Scientist: The target is 4-hydroxybenzoyl-CoA thioesterase from Alphaproteobacteria: MPFTLTLPVRFADVDPAGIVFYPRYFEMLNALVEDWFASLGFPFKLIHMEGKMGVPTVRLEVDFIAPSELGESLDLSLEITKLGKSSCQLAIDFACEGQVRLKALVVLVCMDLGARQSMPWPESLREGMHAYLA

The starting minibinder is: MIIKDDFLEIEVSPRKVKKDGKEYYRHSITIEPPENAFLNLKELIRKLSKYLYEIYHELRPLR

Co-folded model of the target and the binder:
């Protein structure tokens, strides 16, 4: 089952033609990833800002498939396509009324910020991640 | 288009795709920071703002 989030396209998200200005898609993408981690019991305030565990992005691919317009609702979905000991690969779609507008691939690494080295996903987090394997 | 700096290599590529017998262009962005950069997704997005105009003009079919 994918993790999902629905976001409206707001006036602040669009250029003068009413088309989503691309950096707004990246902000939505980040919101989805942060909300996903929070749903697993690992909100970013707890893991990143306290200097204990980081989740660096080591690869980001974004395919811009079709424009999105002011007033539309975007259905974001996230699934894991690869789950490693210290890494995971996410496949993310933005769709509107079933039409894909953007596809993203995100590769994350679990990092011990104190040791500045990768670390295994905490067991409870890894267990929660399994529910999102495609 | 390829942009490189100390933290990022960004590739913005047009792709020709075929659907229902018609040809379309879409664009892909690929970003691959080194692992020692320790950038979460939000920090990565902030660094992309340095190249806002370059990327914006490259994405013209889907703006």
């Amino acid at each position: 089952m994918p993790f999902t989030l629905t976001l409206p396209v707001r006036f602040a998200d669009v250029d003068p033609a009413g088309i989503v200005f691309y950096p707004r898609y990246f902000e939505m993408l980040n919101a989805l990833v942060e909300d996903w981690f929070a749903s697993l019991g690992f909100p970013f305030k707890l893991i990143h800002m306290e200097g204990k565990m980081g989740v660096p992005t080591v690869r980001l691919e974004v395919d811009f498939i079709a424009p999105s317009e002011l007033g539309e609702s975007l259905d974001l979905s996230l699934e894991i396509t690869k789950l490693g000991k210290s890494s995971c690969q996410l496949a993310i779609d933005f769709a509107c009324e079933g039409q894909v507008r953007l596809k993203a691939l995100v590769v994350l690494v679990c990092m011990d910020l104190g040791a500045r080295q990768s670390m295994p996903w905490p067991e409870s987090l890894r267990e929660g991640m399994h529910a999102y394997l495609a | 288009m390829i942009i490189k700096d100390d933290f990022l290599e960004i590739e913005v590529s047009p792709r020709k795709v075929k659907k229902d017998g018609k040809e379309y262009y879409r664009h892909s962005i690929t970003i691959e920071p080194p692992e020692n950069a320790f950038l979460n997704l939000k920090e990565l997005i902030r660094k992309l703002s340095k190249y806002l105009y370059e990327i914006y003009h490259e994405l013209r079919p889907l703006r």

All structures and binding outcomes here are computed, not measured.

Scientist: The first round is Ser28→Gly/Leu41→Tyr. What do those binder residues touch?

Colleague: Strand residue Ser28 hydrogen-bonds to target Asp63. Leu41, in the helix, packs against target Leu29, Asn30 and Val33, with a backbone hydrogen bond to Thr57. The variant comes out behind in the prediction. Both bonds go, and Tyr41 keeps only target Asn30. Tyrosine may be too bulky, and glycine may loosen the strand.

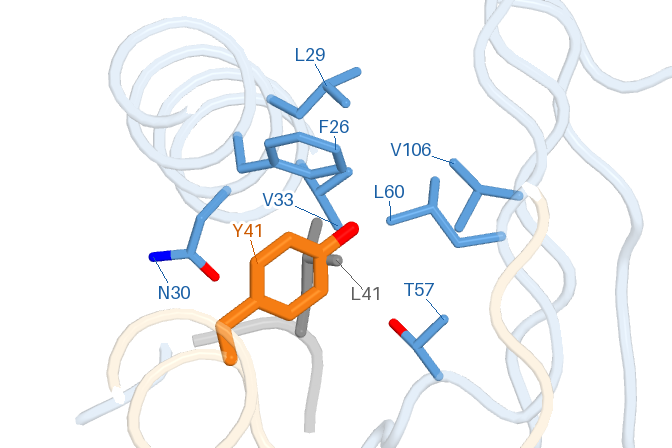
Leu41→Tyr near target Leu29, Asn30 and Val33, with the old side chain gray, the new one orange and target residues blue. Dashes in these pictures mark polar contacts in a single prediction; the text follows the consensus of the predictions, so the two can differ.

Scientist: What about Leu48→Gly/Tyr56→Glu in the helix?

Colleague: Leu48 rests on target Phe26, and Tyr56 on target Phe21 and Tyr22. The prediction is about level. Glu56 keeps both partners and hydrogen-bonds to the backbone of Tyr22. Gly48 loses contact, but binder Ile31 and Leu52 reach target Phe26, perhaps compensating.

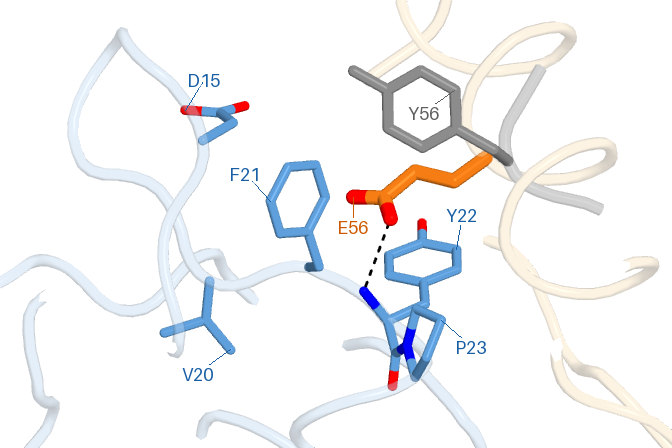
Tyr56→Glu beside target Phe21 and Tyr22.

Scientist: And Leu41→Met/Glu43→Leu?

Colleague: Leu41 sits against target Leu29, Asn30 and Val33, while its helix neighbor Glu43 has no lasting contact. This pair falls far behind in the prediction. No reliable binding arrangement emerges, so contacts cannot explain why.

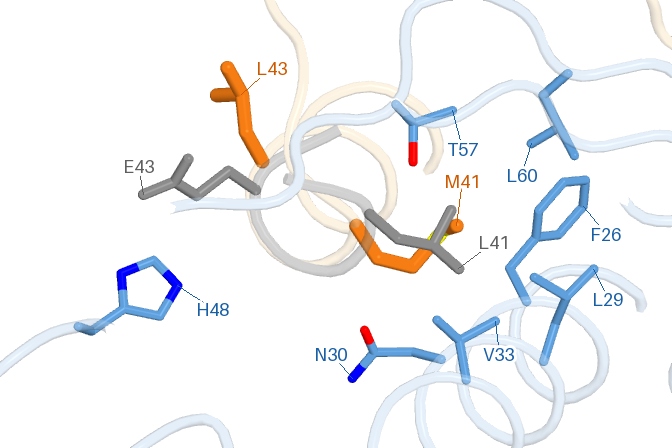
Leu41→Met/Glu43→Leu with target Leu29, Asn30 and Val33.

Scientist: How does Lys42→Tyr/Leu52→Met fare?

Colleague: Lys42 packs on target Asn30 and bonds to it through the backbone. Leu52 covers target Phe21, Tyr22 and Pro23, with a backbone bond to Tyr22. Predicted binding hardly changes. Tyr42 loses the packing but keeps the bond, and the similarly hydrophobic Met52 reproduces leucine's contacts.

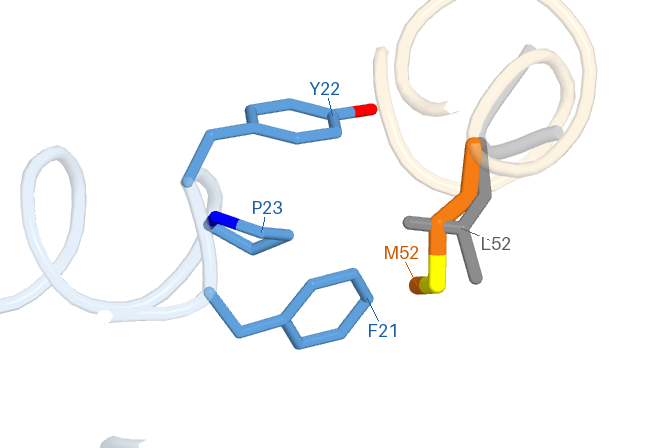
Leu52→Met against target Phe21, Tyr22 and Pro23.

Scientist: Next is Thr30→Asp/Pro33→Ile/Leu39→His/Ile45→Met.

Colleague: Thr30 lies against target Glu61, loop residue Pro33 against target Val58, and Ile45 against target Phe26. Leu39, also in the loop, pairs backbones with target Thr57. The prediction puts this set behind. Ile33 gains a backbone bond to target Val58, but His39 trades its own for packing on target Arg116, and Met45 leaves Phe26. Asp30 also brings negative charge beside target Glu61, so repulsion may contribute.

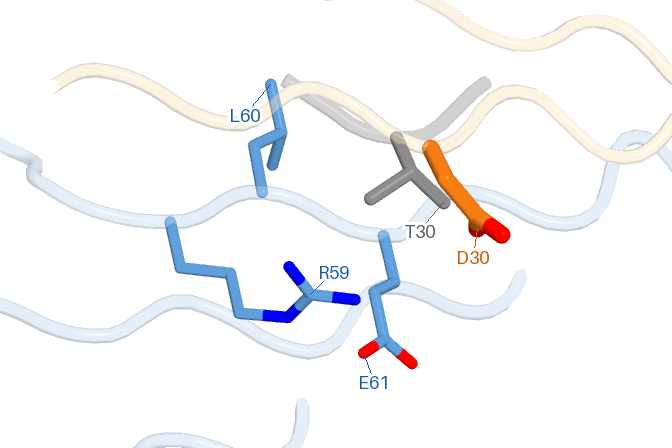
Thr30→Asp beside target Glu61.

Scientist: What happens with Ser28→Ala/Leu59→Met?

Colleague: Ser28 bonds to target Asp63, and helix residue Leu59 packs on target Tyr22 and Phe64. The designs come out roughly even in the prediction. Met59 keeps both rings. Ala28 cannot make serine's bond, which therefore looks dispensable, although a binder salt bridge to target Asp15 appears as the one to target Asp63 disappears.

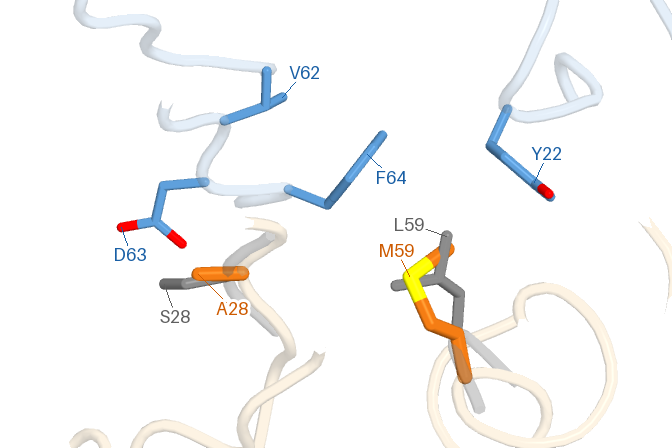
Leu59→Met/Ser28→Ala with target Tyr22, Asp63 and Phe64.

Scientist: And Ile31→Leu/Leu62→His?

Colleague: Strand residue Ile31 packs on target Leu60 and pairs with its backbone. Leu62, late in the helix, grazes target Ile65. Here the variant ends up behind in the prediction. Leu31 preserves the contacts, His62 makes none steadily, and binder Leu52 loses its bond to target Tyr22. These changes leave the cause unclear.

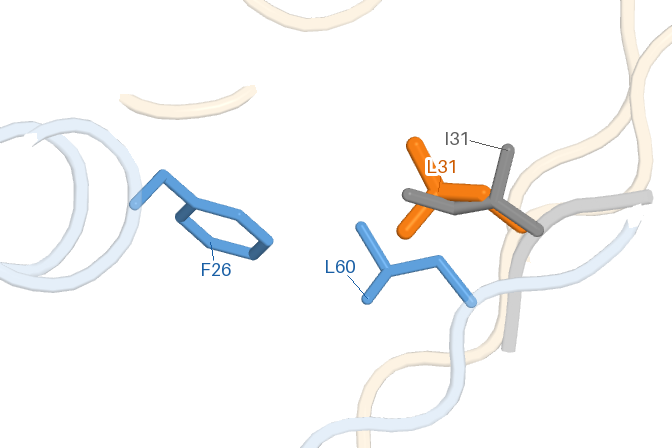
Ile31→Leu near target Phe26 and Leu60.

Scientist: What of Phe38→Val/Leu41→Phe?

Colleague: Loop residue Phe38 leans on target Met111 and Arg116, and Leu41 occupies the patch by target Val33. The pair comes out behind in the prediction. Val38 touches target Pro56 and Met111. Phe41 reaches target Leu60 and Val106 but loses Val33 and the bond to Thr57. Other binder contacts shift too, suggesting that the larger ring displaces the helix.

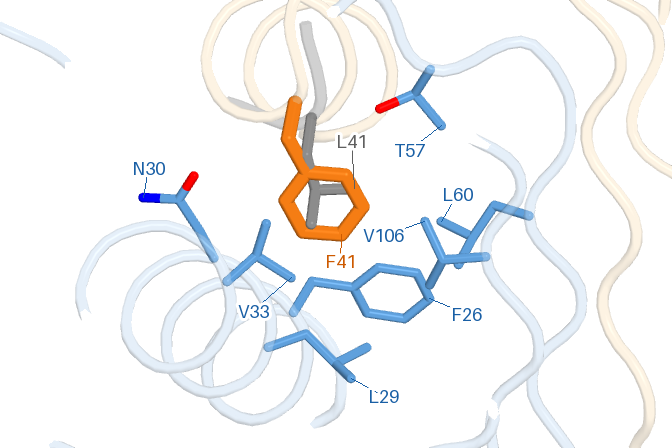
Leu41→Phe among target Leu29, Val33, Leu60 and Val106.

Scientist: Then Ser28→Thr/Phe38→His?

Colleague: Ser28 bonds to target Asp63, while Phe38 contacts target Met111 and Arg116. This comes out ahead in the prediction and becomes the working design, which until now was the starting sequence. Thr28 keeps the bond and adds packing on Asp63, while His38 retains only Met111. Threonine's preference for strands may help, though neither replacement is isolated.

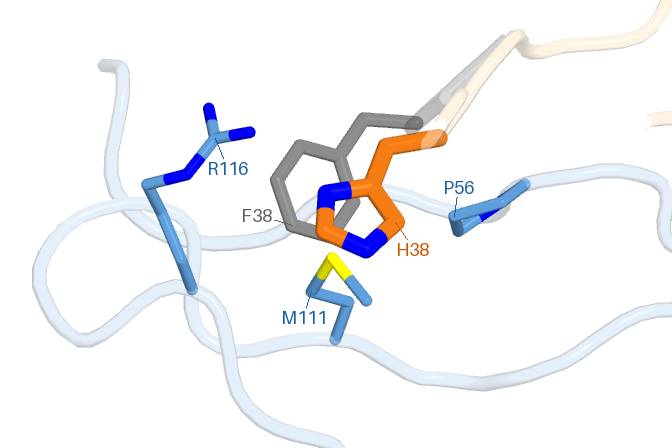
Phe38→His near target Pro56, Met111 and Arg116.

Scientist: On that background, what about Lys19→Glu/Leu41→Ile?

Colleague: Strand residue Lys19 only brushes target Gln99, whereas Leu41 holds target Leu29, Asn30, Val33 and Thr57. The prediction leaves this variant far behind. Glu19 has no stable partner, and Ile41 loses target Leu29 and the bond to Thr57. Leucine's particular shape seems to matter, although its replacements never come alone.

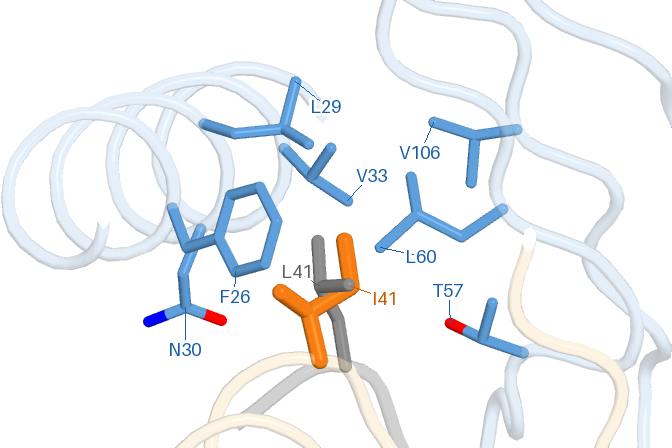
Leu41→Ile with target Leu29, Asn30, Val33 and Thr57.

Scientist: And Ile29→Val/Ile45→Leu/Ile55→Val/Arg60→Trp?

Colleague: Ile29 packs on target Phe26 and Phe64 and pairs backbones with target Val62. In the helix, Ile45 touches target Phe26, Ile55 touches target Tyr22, and Arg60 has no steady partner. The set lands far behind in the prediction, with no trustworthy complex. Shrinking or reshaping several side chains together may undermine packing on the aromatic rings.

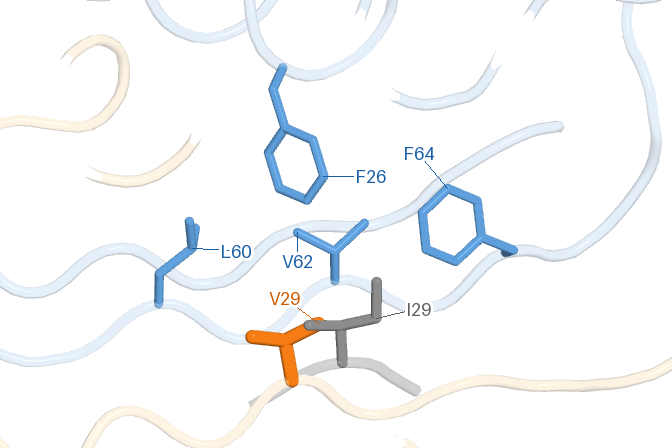
Ile29→Val, laid onto the earlier design's pose, near target Phe26, Val62 and Phe64.

Scientist: How about Ile31→Leu/Asn36→Gly/Leu52→Thr/Leu59→Met?

Colleague: Ile31 meets target Leu60, and loop residue Asn36 skims target Arg116. Leu52 covers target Phe21, Tyr22 and Pro23, and Leu59 target Tyr22 and Phe64. Together they come out ahead in the prediction and carry forward. Leu31 and Met59 keep their partners, Gly36 has none, and Thr52 gives up target Pro23. Binder Ile29 gains target Tyr22 and binder Leu44 regains target Leu60, so the whole surface may settle better. Leu31 also appeared in a losing pair, so context evidently matters.

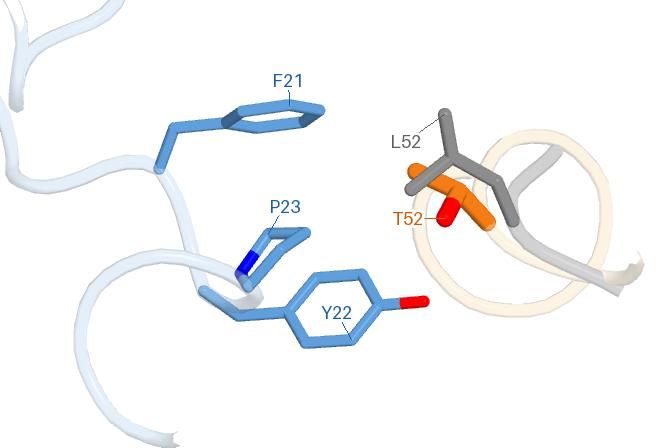
Leu52→Thr beside target Phe21, Tyr22 and Pro23.

Scientist: What does Thr30→Val/Leu48→Ala do?

Colleague: Thr30 packs on target Glu61, and Leu48 on target Phe26. The prediction places the pair ahead, making it the working design. Val30 still touches Glu61, Ala48 loses contact, and binder Thr52 drops its bond to target Tyr22. Contacts don't explain the gain, but valine suits strands and alanine suits helices.

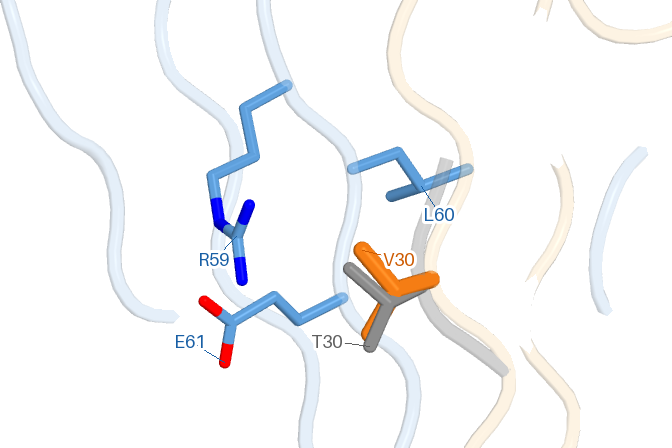
Thr30→Val beside target Glu61.

Scientist: And Asn40→Thr/Tyr56→Ala?

Colleague: Loop residue Asn40 lightly touches target Phe44 and the stretch from Val55 to Thr57. Tyr56 packs on target Phe21 and Tyr22 and now bonds to target Asp15. Neither design pulls ahead in the prediction, so the working design stays. Ala56 keeps only Phe21, but Thr40 packs on target Phe44 and His48, possibly offsetting the loss.

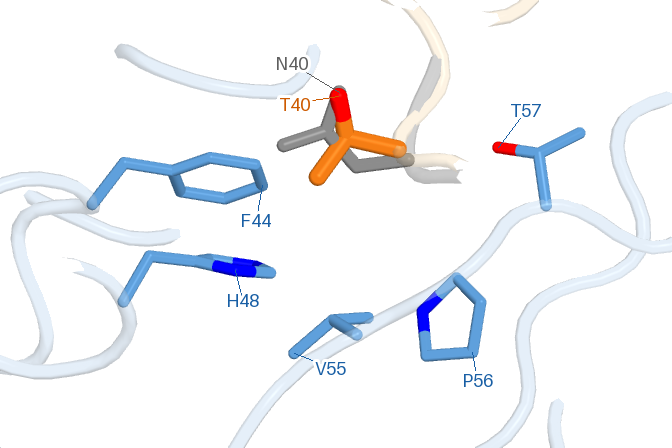
Asn40→Thr near target Phe44 and His48.

Scientist: What about Arg26→Val/Thr52→Ile?

Colleague: Strand residue Arg26 packs on target Ile65 and bonds to its backbone. Thr52 touches target Phe21 and Tyr22. This variant comes out behind in the prediction. Val26 shifts to target Phe64 without that bond, and Ile52 exchanges target Phe21 for Pro23 and Phe26. Since leucine and methionine also fit at binder position 52, losing arginine is a plausible but unproven cause.

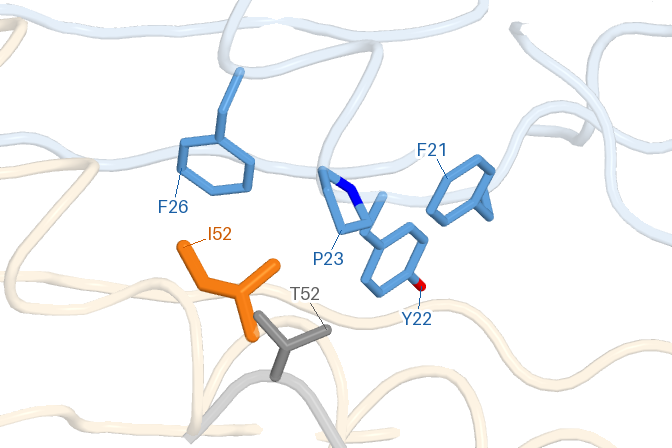
Thr52→Ile with target Phe21, Tyr22, Pro23 and Phe26.

Scientist: And Arg15→Lys/Lys42→Thr?

Colleague: Strand residue Arg15 now scarcely reaches target Asp63, and Lys42 makes a backbone bond to target Asn30. The prediction is essentially unchanged, and neither replacement is kept. Lys15 has no steady contact. Thr42 keeps the backbone bond and adds hydrogen bonds to target Asn30 and Glu34, which may gain little over bonds to water.

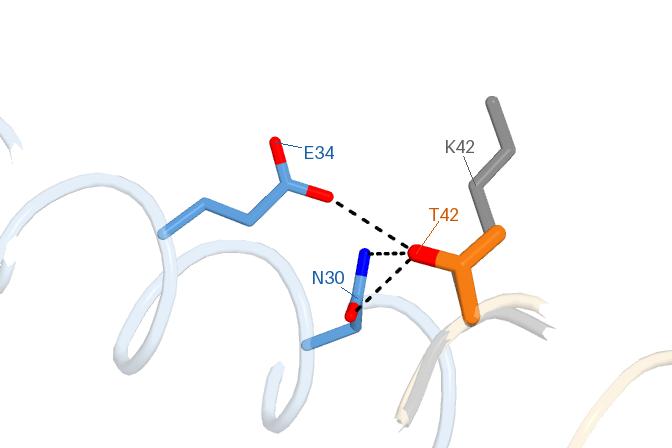
Lys42→Thr beside target Asn30 and Glu34.

Scientist: Which design is best overall?

Colleague: The one carrying Ser28→Thr/Thr30→Val/Ile31→Leu/Asn36→Gly/Phe38→His/Leu48→Ala/Leu52→Thr/Leu59→Met. It comes out far ahead of the start in the prediction, with a confidently modelled interface: MIIKDDFLEIEVSPRKVKKDGKEYYRHTIVLEPPEGAHLNLKELIRKASKYTYEIYHEMRPLR

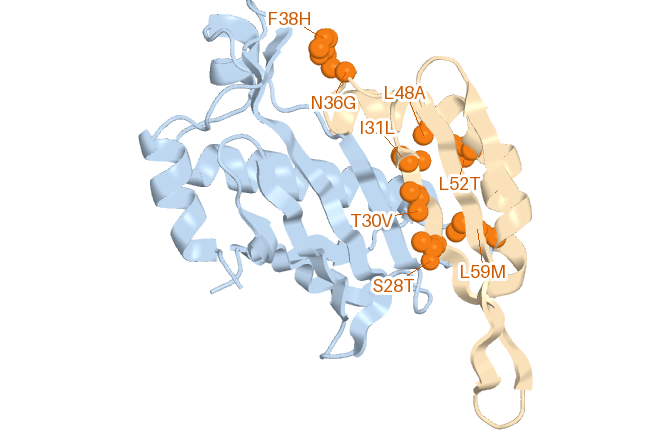
The final complex, with the target pale blue, the binder pale orange and side chains that differ from the start as orange spheres.

Scientist: So what does this target want from a binder?

Colleague: The predictions favor a strand whose residues 27, 29 and 31 pair backbones with target Phe64, Val62 and Leu60. Along it, they favor Arg26 by target Ile65, threonine facing target Asp63, an uncharged residue facing target Glu61, and Glu32 in a salt bridge with target Arg59.

They also favor leucine at binder position 41, against target Leu29, Asn30 and Val33, and hydrophobic binder residues Ile29, Ile45, Ile55 and Met59 over target Tyr22, Phe26 and Phe64. Binder positions 48 and 52 can be small, and 42 and 56 tolerate variety.

Because replacements always come in groups, the cautions are inferences: avoid replacing binder Leu41, putting an acid beside target Glu61, or changing several of those isoleucines at once.